Interviewer: The target is pyridoxamine 5-phosphate oxidase from Bacteroidales, possibly just one domain: MEKALAFLKEHTTVALATVENDSPKIRVFQIMKQEGTVFYFATNPKKEIYSQLQQNRHVEFLVMDGNISVRVAGEASLQVADDVAQEIYRNNPVLHRFHNTYRTIAYFSIVAEKIDYYDLGTSPITFESYSLI

The starting nanobody, numbered sequentially like the target, is: QVQLVESGGGLAKPGGSLRLSCVATGTSFSINPAGWYRQAPGKDRELVAEINPDGDIKYADSVKGRFTISRDDAKNAVYLQMSDLKSEDTAVYYCNILVDFGGGSYAVVRDYWGQGTRVTVSS

In silico complex, binder last:
């Protein structure tokens, strides 16, 4: 699992899937903070993803670089601690171009339930799956 | 495609007024920060005014009290009302938008620029 978590710290731009009325929706997100197997994100509350997460918290995200890919399945929470929200705002300069205060941003966390690690560059091919629930 | 079309530049006398307009297609000012920059001959492009999606506004010190930025979400337009014009305001004025291609994720962003509209202030 340490290889998967280290890979996610170095590759923070991920494809994130949500659900809307039984349909998958996917877009690119940046992991803005990682605490072990908890991952934090920011979004614009005016966008459809905000309501999607309110109605269905089941999510998955994936990132790939070269022969290595990591997939995280888990549940989203819109309840992000105020000090974490302030830290994310402070540490991510792009947010300052869009928002003058951390209070106008919608934050969410994903608590990982399963992490899959693939390395197609090994012989035999590496696949490791970690169930956290 | 993102496109910005500026208008409203021209010749003004000191103390005069001009209103610049910028209309966007392919994106929206309501969810992306936008502004006006200017470049005088022999100088670097500098920020004049910026309005963000929250409606908060920043001005360069040299234009505070004289210029007003505004946004019309229905027309998808940003305006710069310039008053009490001075010779040092002579420049090409560029409309700018910072577009978030991640659909509200802030993951992939890019600045776009208009072609520029010339403002000349001379007696």
């Amino acid at each position: 699992m340490e290889k998967a978590l280290a890979f996610l710290k170095e590759h923070t731009t991920v494809a994130l899937a949500t659900v809307e009325n039984d349909s998958p929706k996917i877009r690119v997100f940046q992991i803005m903070k990682q605490e072990g197997t908890v991952f934090y994100f920011a979004t614009n509350p005016k966008k459809e993803i905000y309501s999607q997460l309110q109605q269905n918290r089941h999510v998955e995200f994936l990132v790939m670089d070269g022969n290595i890919s990591v997939r995280v399945a888990g549940e989203a929470s819109l309840q992000v601690a105020d000090d974490v929200a302030q830290e994310i705002y402070r540490n991510n300069p792009v947010l300052h171009r869009f928002h003058n205060t951390y209070r106008t941003i919608a934050y969410f966390s994903i608590v990982a339930e399963k992490i899959d690690y693939y390395d197609l560059g090994t012989s035999p091919i590496t696949f490791e799956s970690y169930s956290l629930i | 495609q993102v496109q910005l079309v500026e208008s409203g530049g021209g010749l003004a006398k000191p103390g005069g007024s001009l209103r610049l307009s910028c209309v966007a297609t392919g994106t929206s000012f309501s969810i992306n920060p936008a502004g006006w920059y200017r470049q005088a001959p022999g100088k670097d492009r500098e920020l004049v005014a910026e309005i963000n999606p929250d409606g908060d506004i920043k001005y360069a010190d040299s234009v505070k009290g004289r210029f007003t930025i505004s946004r019309d979400d229905a027309k998808n337009a940003v305006y710069l009302q310039m008053s009490d014009l001075k010779s040092e305001d002579t420049a090409v004025y560029y409309c700018n938008i910072l577009v978030d291609f991640g659909g509200g994720s802030y993951a992939v962003v890019r600045d776009y620029w208009g072609q520029g509209t010339r403002v000349t202030v001379s007696s």

Designer: All structures and binding effects here are predictions, not measurements.

Interviewer: What do p.Gly103Tyr and p.Ser105Leu do in the nanobody's CDR3?

Designer: Predicted binding is weaker than at the start. Tyr103 lies against target Arg27 and Lys47, but Leu105 lacks serine's hydroxyl and loses the hydrogen bond to target Val28's backbone. Neighbouring contacts shift too, so the added bulk may unsettle the loop.

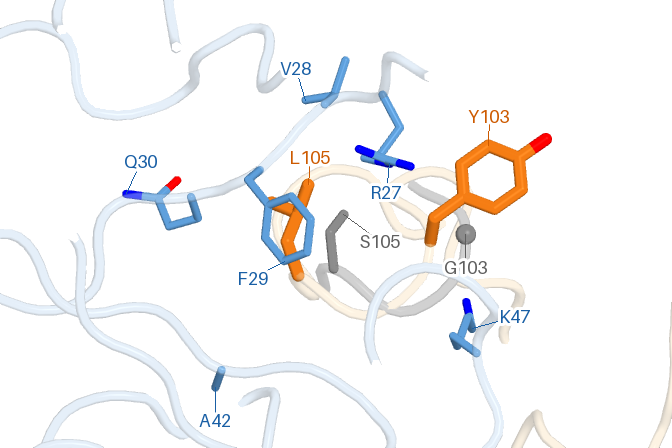
Mutations p.Gly103Tyr and p.Ser105Leu near target Arg27, Val28 and Lys47, with old side chains gray, new ones orange and target residues blue. Only one of the repeated predictions is pictured each time, with dashes for its possible hydrogen bonds; the description keeps to bonds found in a majority of the models.

Interviewer: And p.Asp54Gly in CDR2 with p.Leu98Ala in CDR3?

Designer: The ranking hardly moves, so the start remains the incumbent, our best so far. Binder position 54 loses its hydrogen bond to target Thr104, and Ala98 only grazes target Arg97 and Phe98, which leucine rested against. The contacts don't explain this tolerance.

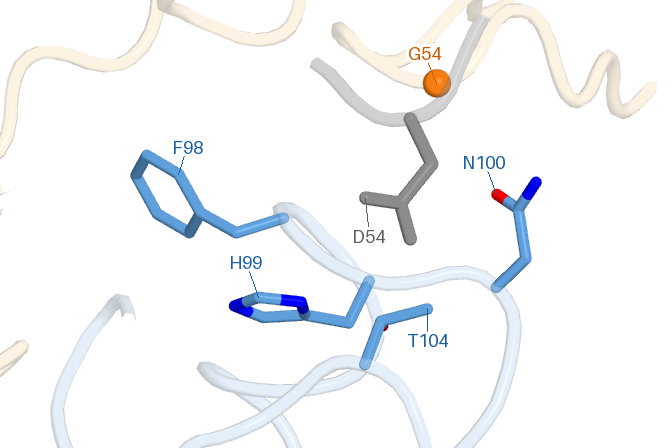
Mutation p.Asp54Gly beside target Asn100 and Thr104.

Interviewer: What about p.Ser105Lys alone?

Designer: It is expected to reduce affinity. Serine fitted against target Val28 and Phe29, whereas lysine yields no reliable binding arrangement. As with leucine, I suspect this spot suits a smaller side chain.

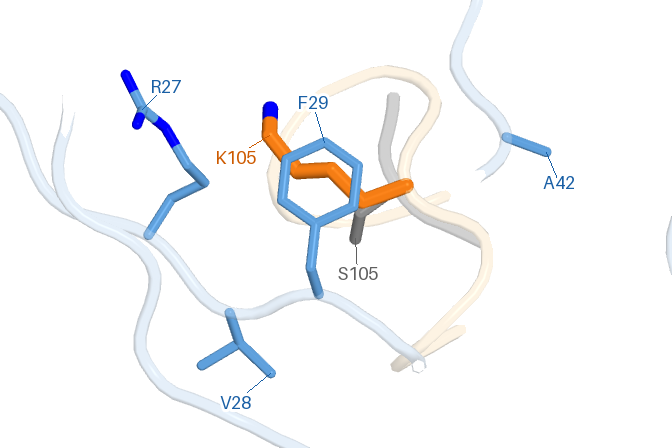
Mutation p.Ser105Lys near target Val28 and Phe29.

Interviewer: Suppose we combine p.Pro33Met in CDR1 with p.Lys58Tyr in CDR2.

Designer: That mutant ranks worse and cannot be placed confidently. Binder Pro33 sat against target Arg97 and Phe98, while Lys58 had no consistent partner. Losing proline's compact ring may matter, but either mutation could be responsible.

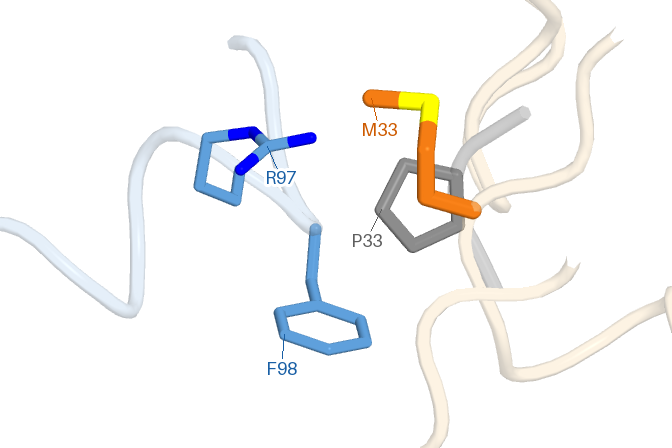
Mutation p.Pro33Met beside target Arg97 and Phe98.

Interviewer: How does p.Phe101Leu fare in CDR3?

Designer: Predicted binding is essentially unchanged, and phenylalanine stays. Neither side chain steadily touches the target, which probably explains the indifference.

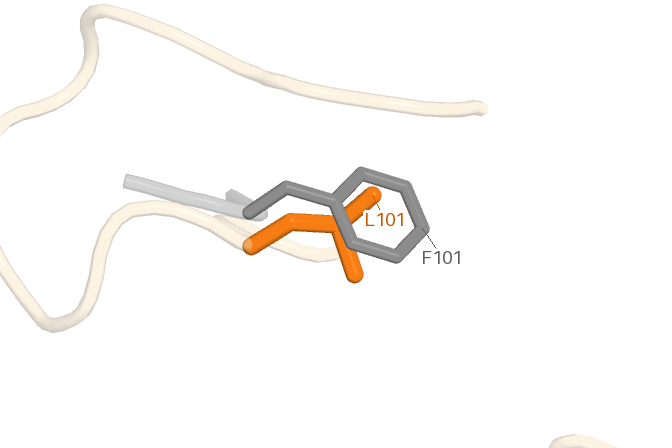
Mutation p.Phe101Leu, with no target residue close enough to draw.

Interviewer: What happens with p.Glu50Gln in CDR2?

Designer: It is predicted to boost binding and becomes the incumbent. Glutamate formed a salt bridge with target Arg97; neutral glutamine hydrogen-bonds to that residue's backbone instead. Binder Pro53 also slips off target Phe98. Why this exchange comes out ahead is unclear.

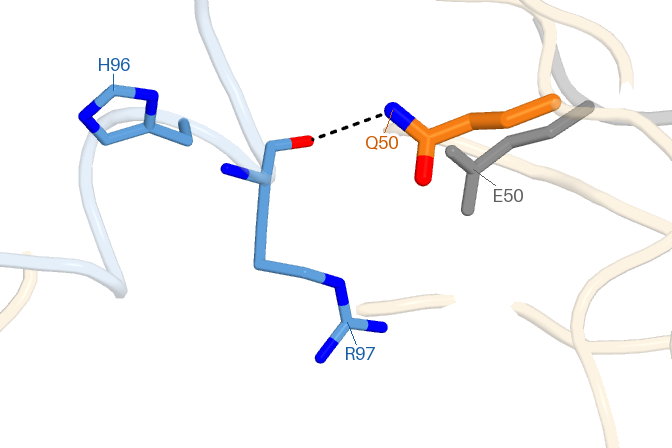
Mutation p.Glu50Gln near target His96 and Arg97.

Interviewer: With Gln50 in place, what does p.Gly102Asn do in CDR3?

Designer: The mutant ranks worse. Asparagine settles against target Arg27 and Val28, which glycine only brushed, but binder Gly104 and Tyr106 lose their hold on target Asn44. Evidently, added contact in one place can come with losses nearby.

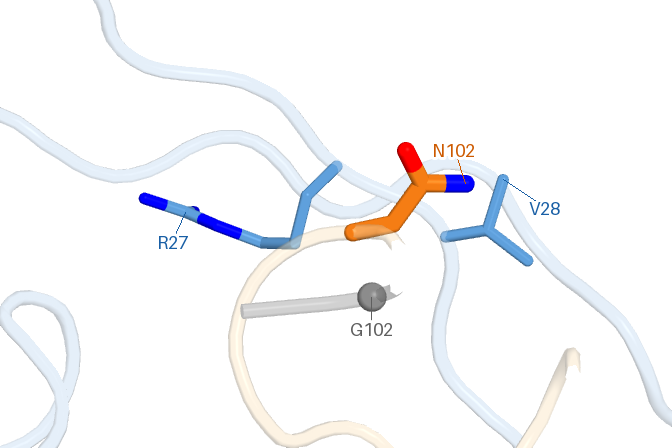
Mutation p.Gly102Asn beside target Arg27 and Val28.

Interviewer: Take p.Leu98Pro, p.Asp100Trp, p.Tyr106Ser and p.Ala107Gly, all in CDR3.

Designer: Together they are predicted to diminish binding. Binder Tyr106 nestled among target Ala42, Thr43, Asn44, Val94, Leu95 and Phe98 and hydrogen-bonded to His99; serine does none of this. Gly107 largely abandons target residues 28 to 30, and Pro98 loses target Arg97. Binder Trp100 covers target Val94, Leu95 and Phe98, apparently without compensating.

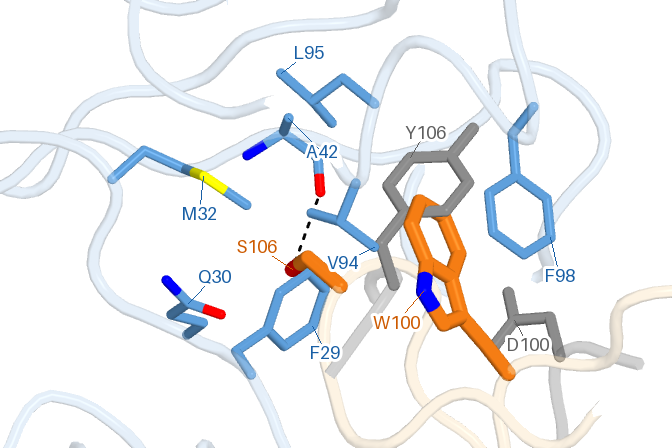
Mutations p.Tyr106Ser and p.Asp100Trp near target Ala42, Val94, Leu95 and Phe98.

Interviewer: And p.Ile57Val in CDR2, with p.Leu98Phe, p.Gly103Arg and p.Tyr106Phe?

Designer: Predicted binding is weaker. Binder Val57 gains a backbone hydrogen bond to target Asn100, and the new phenylalanine at 98 reaches target Val94. But Phe106, lacking a hydroxyl, loses the bond to target His99, and Arg103 brings positive charge near target Lys47. Either could hurt, though neither is isolated.

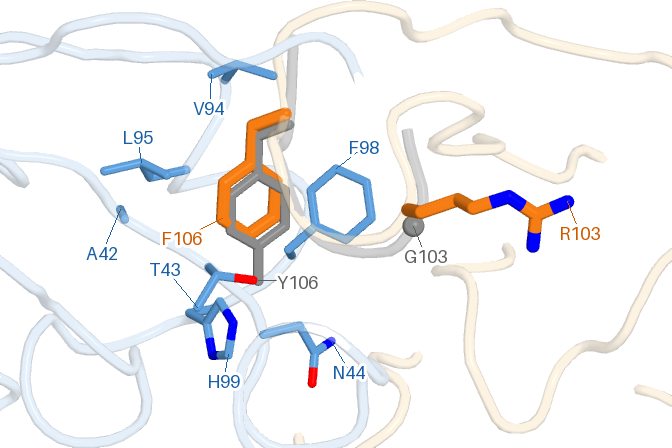
Mutations p.Tyr106Phe and p.Gly103Arg, with target Thr43, Asn44, Phe98 and His99.

Interviewer: What comes of p.Pro33Tyr, p.Leu98Tyr, p.Gly103Asn and p.Gly104Trp?

Designer: This mutant ranks far worse, with no dependable model of the complex. Binder Gly104 had backbone hydrogen bonds to target Thr43 and Asn44, a close approach that tryptophan may obstruct. Two tyrosines could also crowd target Arg97 and Phe98.

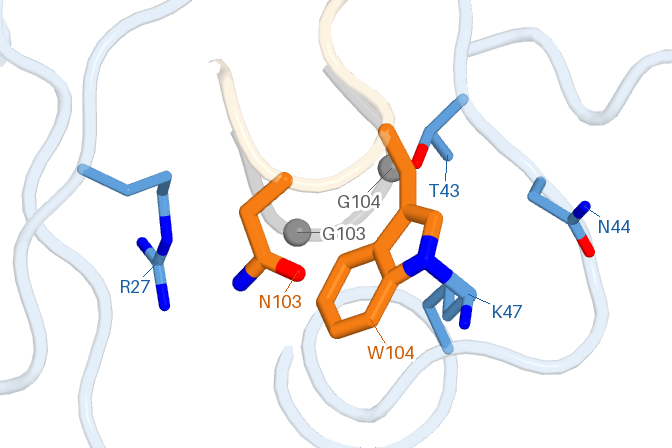
Mutations p.Gly104Trp and p.Gly103Asn near target Thr43, Asn44 and Lys47.

Interviewer: How about p.Gly102Gln, p.Gly103Tyr, p.Ser105Ile and p.Ala107Trp?

Designer: They are expected to reduce affinity sharply, and the binder's placement is again uncertain. Four small residues grow at once, including Ser105 and Ala107, which lay along the target strand from Val28 to Gln30. Crowding is a plausible cause.

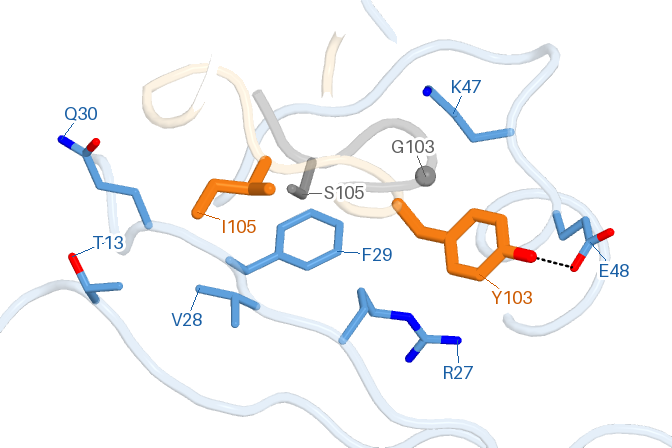
Mutations p.Ser105Ile and p.Gly103Tyr near target Arg27, Val28, Phe29 and Lys47.

Interviewer: Consider p.Ile31Asp in CDR1, with p.Gly102Glu, p.Gly103Pro and p.Val109Thr in CDR3.

Designer: Predicted binding is stronger, and all four enter the incumbent. Binder Glu102 rests against target Arg27, where negative charge may help, and Pro103 could stiffen the loop. Thr109 keeps target Val94 but loses Phe98, while Asp31 has no steady partner here. The gain comes despite losing the hydrogen bonds from binder Gly104 to target Asn44 and from Ser105 to target Val28, so neither seems essential.

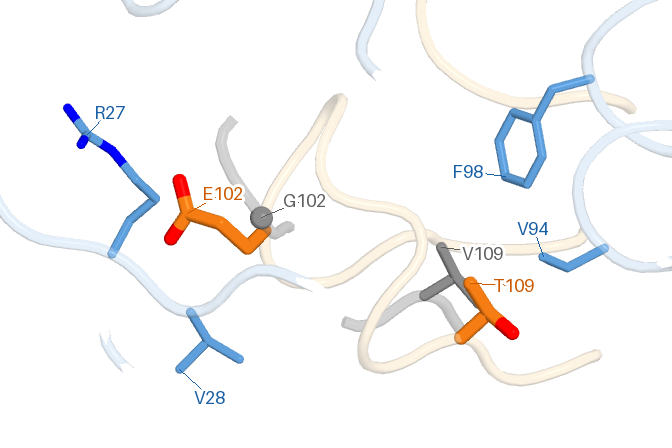
Mutations p.Val109Thr and p.Gly102Glu, with target Arg27, Val28, Val94 and Phe98.

Interviewer: On that background, what does p.Ala107Trp do alone?

Designer: It is predicted to diminish binding greatly. Alanine fitted against target Val28, Phe29 and Gln30; tryptophan keeps only Val28 and reaches Thr13. Binder Lys58, Glu102 and Thr109 lose contacts too, suggesting that the large ring pushes the nanobody out of position.

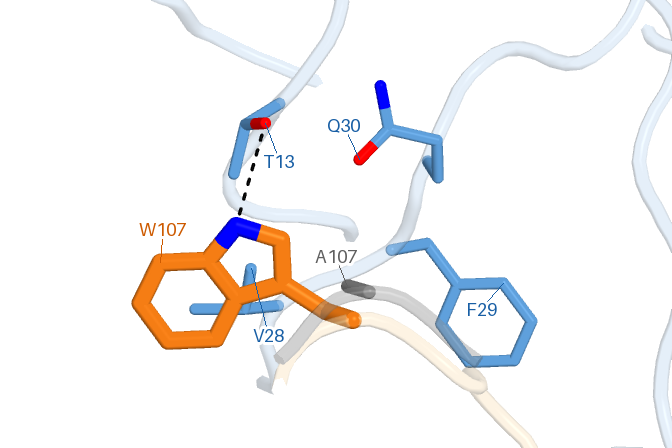
Mutation p.Ala107Trp beside target Thr13, Val28, Phe29 and Gln30.

Interviewer: What if p.Pro103Gly restores the original residue?

Designer: It ranks worse, so proline stays. Both residues merely skim the target around Lys47. With glycine, binder Ser105 and Tyr106 gain hydrogen bonds, although Thr109 leaves target Val94. I infer that proline helps by restricting the loop's shape.

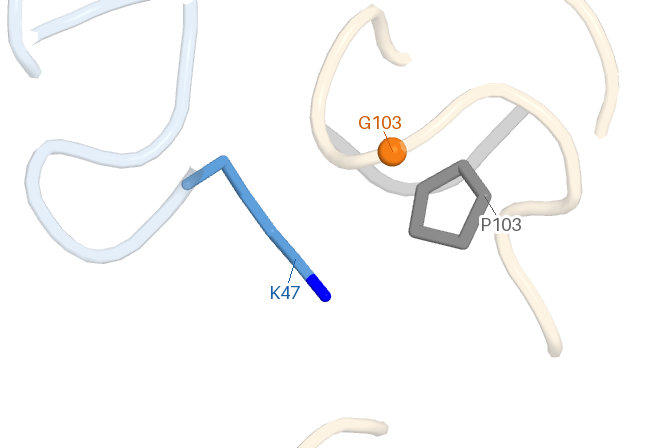
Mutation p.Pro103Gly near target Lys47.

Interviewer: And p.Ala34Val in CDR1 with the reversal p.Gln50Glu?

Designer: The pair is expected to enhance affinity and is carried forward. Binder Glu50 trades the backbone hydrogen bond for a salt bridge and packing with target Arg97. Position 34 has no steady target contact either way, so valine might act within the nanobody. Since glutamine won earlier, the credit could belong to valine or to the changed background.

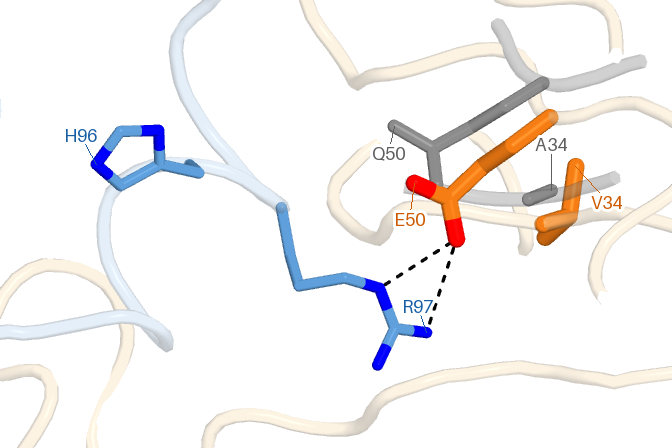
Mutations p.Gln50Glu and p.Ala34Val, with target His96 and Arg97.

Interviewer: What does p.Asn52Gly do in CDR2?

Designer: Predicted binding is stronger, making this the incumbent. Asparagine's contact with target Phe98 disappears, but binder Asp54 gains a hydrogen bond to target Asn44, and Asp56 and Ile57 each gain one to target Asn100. Glycine may give the loop room or flexibility to settle closer.

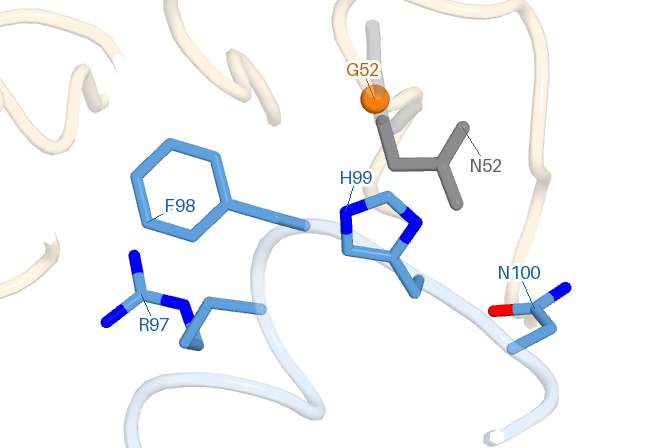
Mutation p.Asn52Gly near target Phe98 and Asn100.

Interviewer: Which design is best overall?

Designer: That one. It ranks far better than the start, has a confidently predicted interface, and carries p.Ile31Asp, p.Ala34Val, p.Asn52Gly, p.Gly102Glu, p.Gly103Pro and p.Val109Thr: QVQLVESGGGLAKPGGSLRLSCVATGTSFSDNPVGWYRQAPGKDRELVAEIGPDGDIKYADSVKGRFTISRDDAKNAVYLQMSDLKSEDTAVYYCNILVDFEPGSYAVTRDYWGQGTRVTVSS

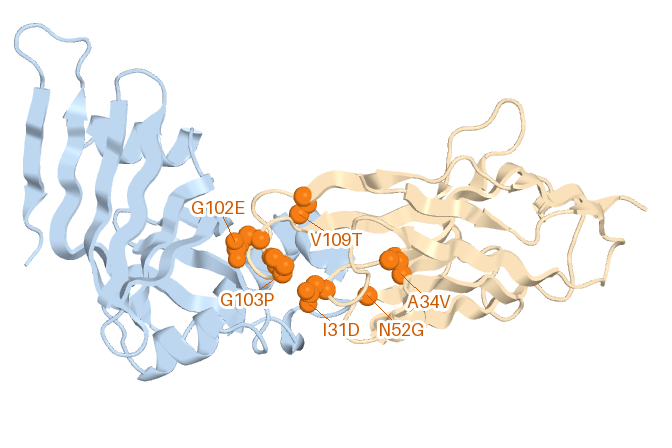
The final complex, with the target pale blue, the binder pale orange and side chains differing from the start as orange spheres.

Interviewer: So what does this target want from a binder?

Designer: The predictions favor keeping tyrosine at binder position 106, its ring among target Met32, Ala42, Leu95 and Phe98 and its hydroxyl bonded to His99. Around it they favor small residues: Gly104 against target Thr43, and Ser105 and Ala107 along target residues 28 to 30. Binder Pro33 and Leu98 cover target Arg97 and Phe98, though the leucine seems less critical.

Acidic side chains meet the target's positive charges in the final model. Binder Glu50 and Asp111 pair with Arg97, Asp31 with Lys47 and Asp54 with Lys46, while Glu102 lies against Arg27. Single mutations support proline at binder position 103 and glycine at 52, probably for loop shape.

The predictions argue against enlarging binder positions 105 and 107, and less directly against bulk at 33 and 104 or replacing Tyr106.